Edits to a nanobody directed at the F5/8 type C domain of human contactin-associated protein 1

Target domain: CDEELVGPLYARSLGASSYYSLLTAPRFARLHGISGWSPRIGDPNPWLQIDLMKKHRIRAVATQGSFNSWDWVTRYMLLYGDRVDSWTPFYQRGHNSTFFGNVNESAVVRHDLHFHFTARYIRIVPLAWNPRGKIGLRLGLYGC

Starting nanobody (VHH): QLQLVESGGGLVQPGGSLRLSCAASGFNFQWFWMAWVRQPHGKGLEYIATINFNGSDKYYSDSVKGRFTISRDNAKNTLYLQMNSLKPEDTAMYYCARLLDPDTKEILYKGQGTQVTVSS

Co-folded model of the target and the binder:
Amino acid sequence: CDEELVGPLYARSLGASSYYSLLTAPRFARLHGISGWSPRIGDPNPWLQIDLMKKHRIRAVATQGSFNSWDWVTRYMLLYGDRVDSWTPFYQRGHNSTFFGNVNESAVVRHDLHFHFTARYIRIVPLAWNPRGKIGLRLGLYGC
Amino acid sequence: QLQLVESGGGLVQPGGSLRLSCAASGFNFQWFWMAWVRQPHGKGLEYIATINFNGSDKYYSDSVKGRFTISRDNAKNTLYLQMNSLKPEDTAMYYCARLLDPDTKEILYKGQGTQVTVSS
């Protein structure tokens, strides 16, 4: 149970609160892809959303910054749910519930979760990013 | 605009009670752990109570346990602190805070504060 779930998705399954440009739309937020997702500048509540089309057990999350850029997320949290209007923030008592992300645009940083969850929808909420750039994100979710 | 606005502070006698409120706006309040922290004049911050996103987990410092109750109303985007049996050592500026992580207690945002003064 360690299948990368985001790469195979159709573009319509990746959404976001906003995007900076057509070349940084949510559909570019796949690991190892070109570009990445960036929200518009000044988005007060940025999020990237993944619709897995059915419930999956999620065991790990991974991130990259945006390809060939100064744009990467350094801290983030997860939300999950089975409906787009109902979200549970990820929490694991005794373990970090927010995640250190990337320190450059290219490396993949993976976190294995101590408490797996089952959900159809996942949101990634950037909390901090490279101060010399902007939010830039490519995402992997692992499970079954 | 992201804002945390505290209210409800004031002057009370020892043994008295106050209820602090924190109005949150500009972010999804229900997604975040929240805290009350206080700072006595000329001293460092003390974390006094924390509450998770739906109110199911609450933590208190030993100095306030049993006397203070943290709560939240996600429908009104409001955080509360009920303070009973107040003591002079509770005198401080009280701040509402949005936490980055409950275990590290890093603060993402903090309000302007409301003064609580407990004296005869």
């Amino acid at each position: 149970c360690d299948e990368e779930l985001v790469g195979p998705l159709y573009a319509r399954s990746l959404g976001a609160s906003s995007y900076y440009s057509l070349l940084t739309a949510p559909r570019f937020a796949r690991l190892h892809g070109i570009s990445g997702w960036s929200p518009r500048i000044g988005d007060p509540n940025p999020w990237l959303q993944i619709d897995l089309m059915k419930k999956h057990r999620i065991r790990a999350v991974a991130t990259q910054g945006s390809f060939n850029s100064w744009d990467w997320v350094t801290r983030y949290m997860l939300l999950y749910g089975d409906r787009v209007d109902s979200w549970t923030p990820f929490y694991q008592r005794g373990h970090n519930s927010t995640f250190f992300g990337n320190v450059n645009e290219s490396a993949v940083v993976r976190h294995d979760l101590h408490f797996h969850f089952t959900a159809r929808y996942i949101r990634i909420v950037p909390l901090a990013w490279n101060p010399r750039g902007k939010i830039g994100l490519r995402l992997g979710l692992y499970g079954c | 605009q992201l804002q945390l606005v505290e209210s409800g502070g004031g002057l009370v006698q020892p043994g008295g009670s106050l209820r602090l409120s924190c109005a949150a706006s500009g972010f999804n309040f229900q997604w975040f752990w929240m805290a009350w922290v206080r700072q006595p004049h000329g001293k460092g911050l003390e974390y006094i109570a924390t509450i998770n996103f739906n109110g199911s987990d609450k933590y208190y410092s030993d100095s306030v346990k049993g006397r203070f109750t943290i709560s939240r109303d996600n429908a009104k985007n409001t955080l509360y602190l009920q303070m009973n049996s107040l003591k002079p050592e509770d005198t401080a500026m009280y701040y509402c805070a949005r936490l980055l992580d409950p275990d590290t207690k890093e603060i993402l945002y903090k309000g302007q504060g409301t003064q609580v003064t407990v004296s005869s």

The site on the target comprises strand residues R75, M77, L79, R123, V125 and L127, and loop residues P44, N45, W47, W87, P89, Y91 and R93 to T98. Numbering is sequential along each chain and follows no antibody scheme. All structures here are predicted, and every outcome is computed from their interfaces, not measured. Each design is made from, and compared with, the best so far, called the reference. The first reference is the starting nanobody, which cannot be placed reliably on the target.

Design 1, N28H/D101T, scores level with the reference and is not kept. Its placement is also uncertain, so no contacts can be assigned to either edit.

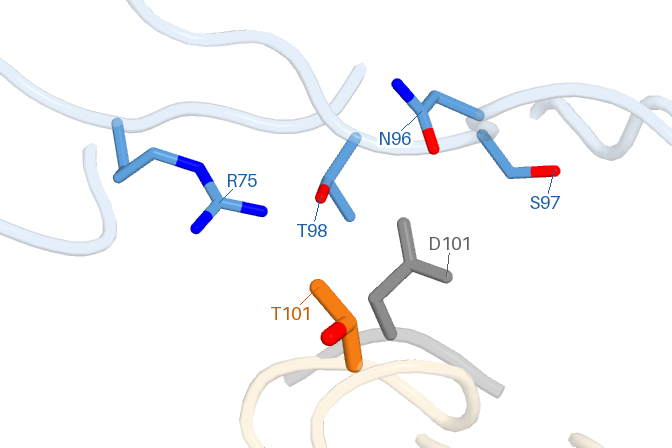
D101T near target R75, N96, S97 and T98, with the old side chain gray, the new one orange and target residues blue. Each close-up shows one of several predicted models, with close polar atoms joined by dashes; the description keeps to bonds found in a majority of the models.

Design 2, W31L/K105R, underperforms in silico and is dropped. It shrinks an aromatic side chain in CDR1 and conserves a positive charge in CDR3, but without a dependable model of the complex, neither edit can be tied to a lost contact.

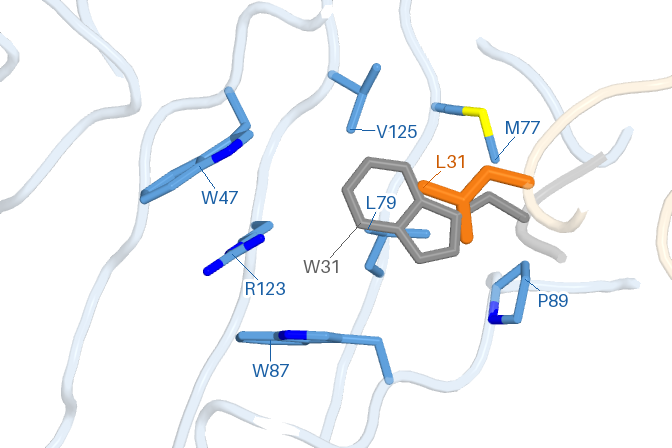
W31L with target W47, M77, L79, W87, P89, R123 and V125.

With N28T/K105R, design 3 fares about the same as the reference, which stays. The binding mode remains unresolved, though K105R appears tolerable in this pairing.

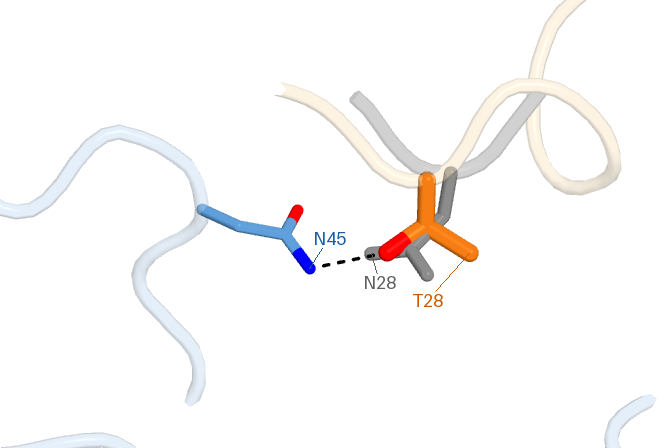
N28T beside target N45.

Design 4 carries W31L alone and scores below the reference, so this edit could account for the decline in design 2. Leucine may be a poor substitute for a broad aromatic ring, although no reliable contacts confirm this. W31 is retained.

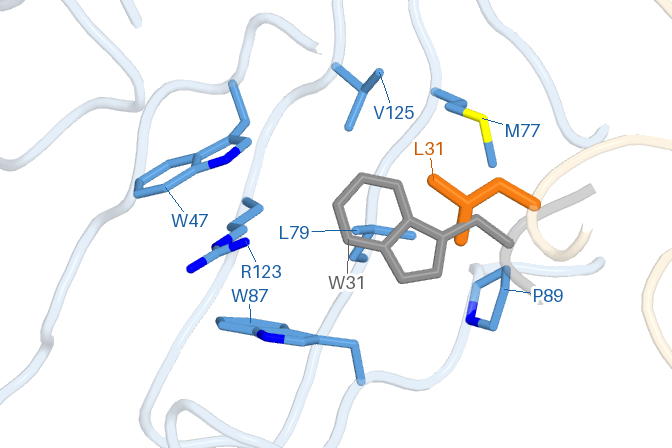
W31L among target residues including L79, W87 and V125.

L100I, in design 5, leaves the prediction essentially unchanged. The nanobody can now be placed, with I100 just grazing target R75, T98 and L127. Such light contact may be too little to matter alone, and the reference stands.

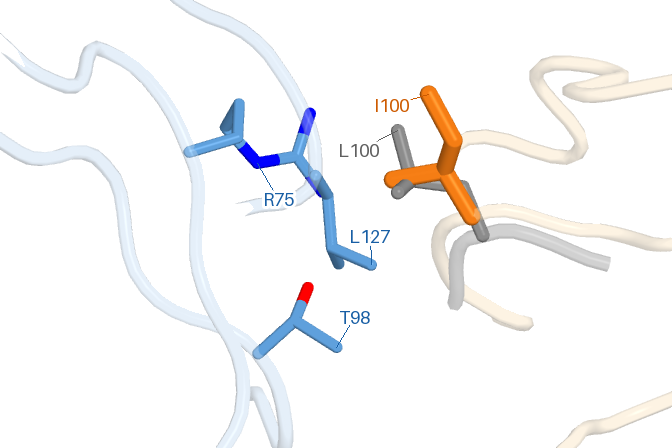
L100I with target R75, T98 and L127.

Design 6, F53I/D103T, is disfavored by the calculation and discarded. An aromatic ring in CDR2 and a negative charge in CDR3 are removed together, and the uncertain structure cannot show which loss matters.

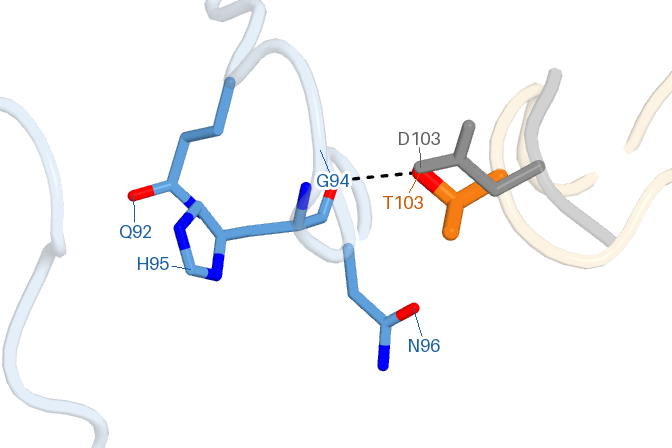
D103T near target Q92, G94, H95 and N96.

Design 7, N28L/W33M, comes out roughly even with the reference. Binder L28 lies against target N45 and hydrogen-bonds to it through the binder backbone, while M33 rests on target Y91. These defined contacts bring no clear advantage, and neither edit is carried forward.

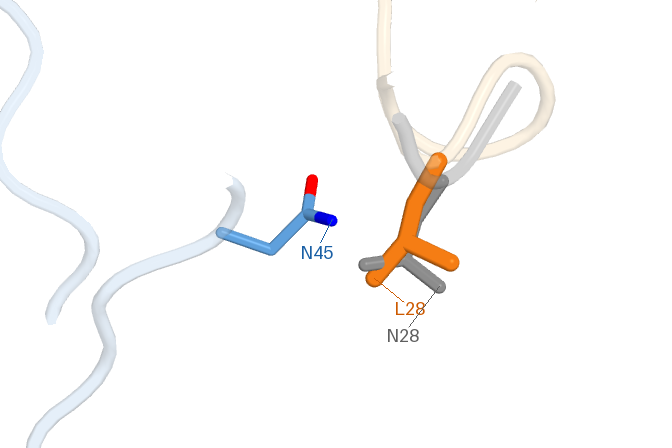
N28L beside target N45.

L100N puts design 8 behind in the prediction and is not kept. There is no trustworthy placement to explain the decline. Since isoleucine is tolerated here and the similarly sized but polar asparagine is not, the position probably prefers a hydrophobic side chain.

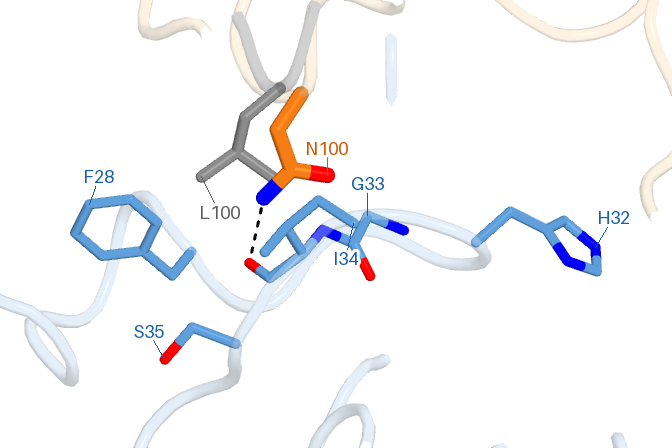
L100N, with the old binder superimposed on the new placement, near target F28, H32, G33, I34 and S35.

Design 9, W31Y, scores on a par with the reference and does not replace it. Contacts again cannot be assigned, but the tolerance of tyrosine, unlike leucine, suggests that an aromatic ring matters at binder position 31.

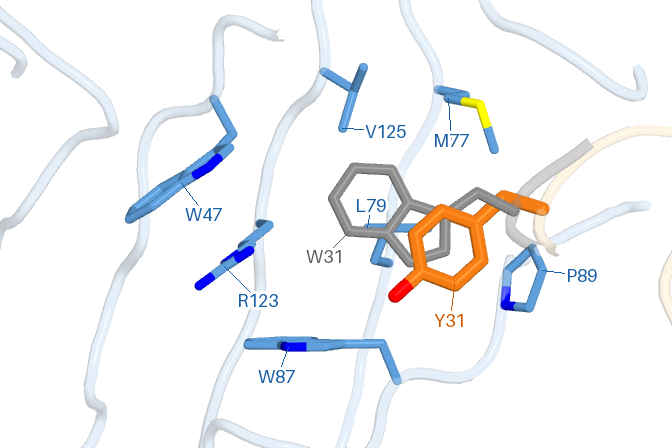
W31Y with target W47, M77, L79, W87, P89, R123 and V125.

In design 10, D57N makes no appreciable difference to the calculation. The nanobody takes a defined position, yet N57 makes no consistent contact with the target. The charge seems dispensable in this background, and the reference keeps D57.

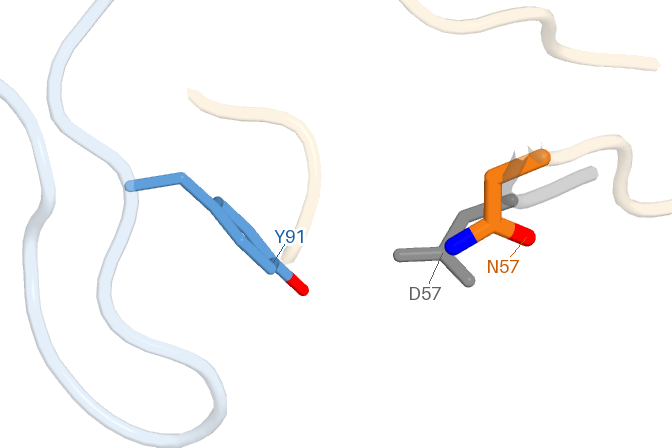
D57N with target Y91.

Design 11, L100I/L108Q, outperforms the starting nanobody in silico and becomes the reference. Binder I100 sits against target R75, and its backbone hydrogen-bonds to target T98. Binder Q108 hydrogen-bonds to the backbone of target L127, which a leucine side chain cannot do. Because L100I alone is neutral, the gain plausibly comes from Q108 or from the two edits together; L108Q is not tested by itself.

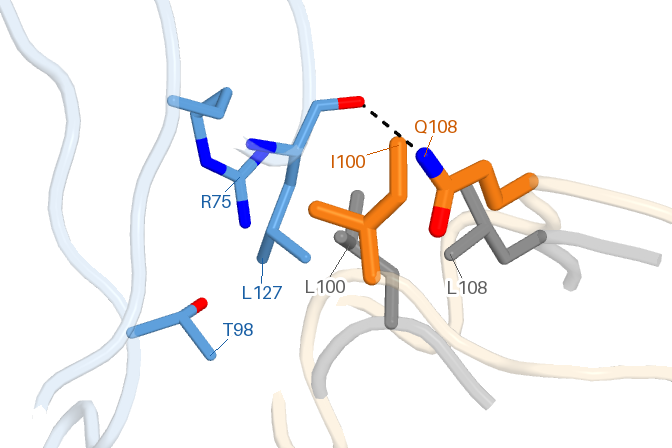
L100I/L108Q with target R75, T98 and L127.

Design 12 adds N28T/N52S and comes out ahead in the prediction. Where binder N28 only brushes target N45, T28 forms a hydrogen bond to it. N52 has a glancing contact with target Y91, whereas the smaller S52 has no persistent partner. Contacts also shift elsewhere: binder F53 and D57 lose their hold on Y91, binder P102 settles against that ring, and binder D101 gains hydrogen bonds to the backbone of target S97 and T98. The benefit may reflect the new bond to N45, closer seating of CDR3, or both. Neither edit is isolated, and both pass into the new reference.

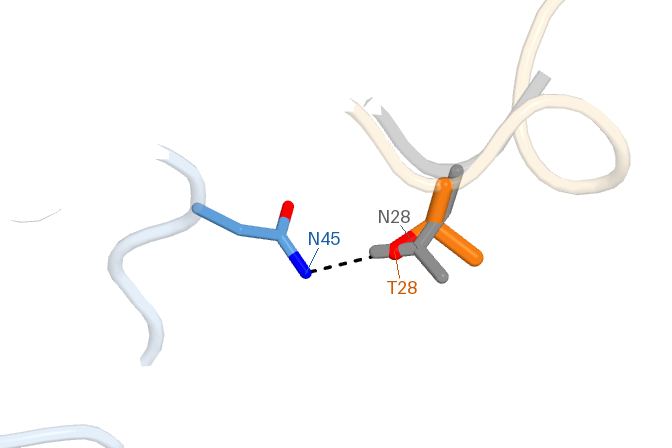
N28T with target N45.

Design 13, N54D/K105R, is neither favored nor disfavored, and is set aside. Neither position engages the target consistently before or after editing, which probably explains the indifference. An added contact between binder D103 and target H95 brings no evident gain.

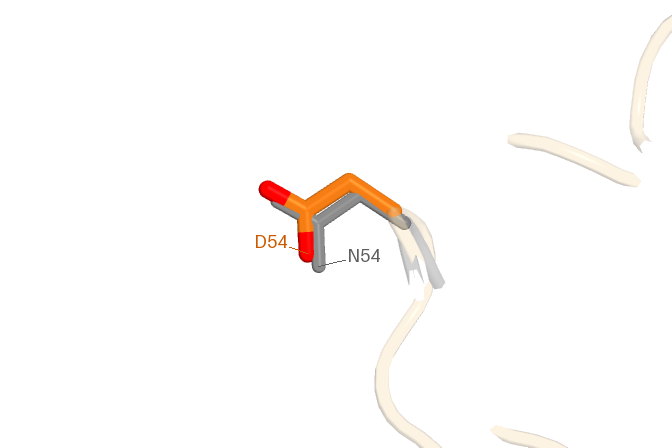
N54D, with no target residue close enough to be drawn.

Design 14, D103L, scores far above the reference and replaces it. Binder D103 hydrogen-bonds to the backbone of target G94 and H95, while L103 instead packs along G94, H95 and N96. As the only edit, it accounts for the large gain. A likely reason is that leucine covers this loop without the cost of stripping water from a carboxylate, a cost the old hydrogen bonds may not repay. The shorter, polar threonine of design 6 might not pack this way, though that result is confounded by F53I and a different background.

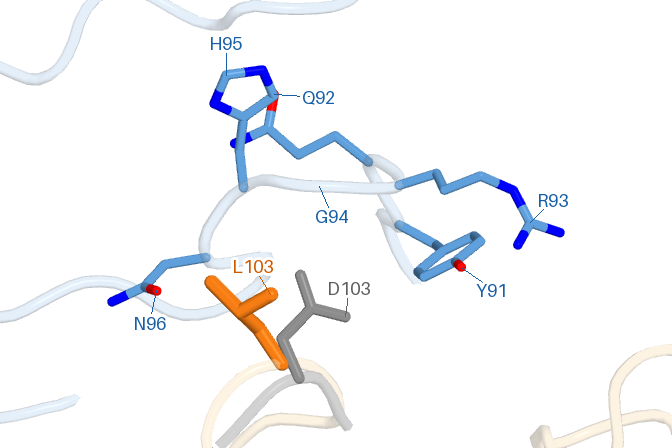
D103L with target Y91, Q92, R93, G94, H95 and N96.

The best design overall is design 14, which carries N28T/N52S/L100I/D103L/L108Q. It far outperforms the starting nanobody in silico, and its interface is predicted with confidence.

Final nanobody: QLQLVESGGGLVQPGGSLRLSCAASGFTFQWFWMAWVRQPHGKGLEYIATISFNGSDKYYSDSVKGRFTISRDNAKNTLYLQMNSLKPEDTAMYYCARLIDPLTKEIQYKGQGTQVTVSS

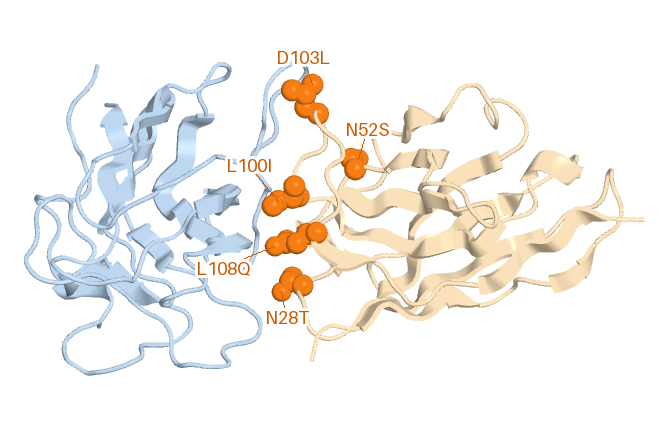
The whole final complex, with the target pale blue, the binder pale orange and side chains that differ from the start as orange spheres.

Against this target, the predictions favor a CDR3 that combines hydrophobic packing with well-placed polar groups. Leucine at binder position 103, against target G94 to N96, has the clearest support. Binder I100 contacts target R75 and L127, P102 lies against target Y91 and S97, and Q108 bonds to the L127 backbone. The acidic binder residues D101 and E106 form salt bridges with target R75, and D101 also hydrogen-bonds to target S97 and T98.

Outside CDR3, the modelled interface relies largely on aromatic binder residues: W31 on target L79 and V125, F32 on M77 and L127, W33 on Y91, and F53 on P89. Target R93 takes a salt bridge from binder D57 and a hydrogen bond from binder Y59. Most of these roles are read from the final model and are not established by single edits, and binder T28 and S52 are supported only as a pair.

The calculations argue against leucine in place of an aromatic ring at binder position 31, asparagine at 100, aspartate instead of leucine at 103, and the F53I/D103T combination. They show no benefit from N54D/K105R, at positions that lack a lasting contact with the target.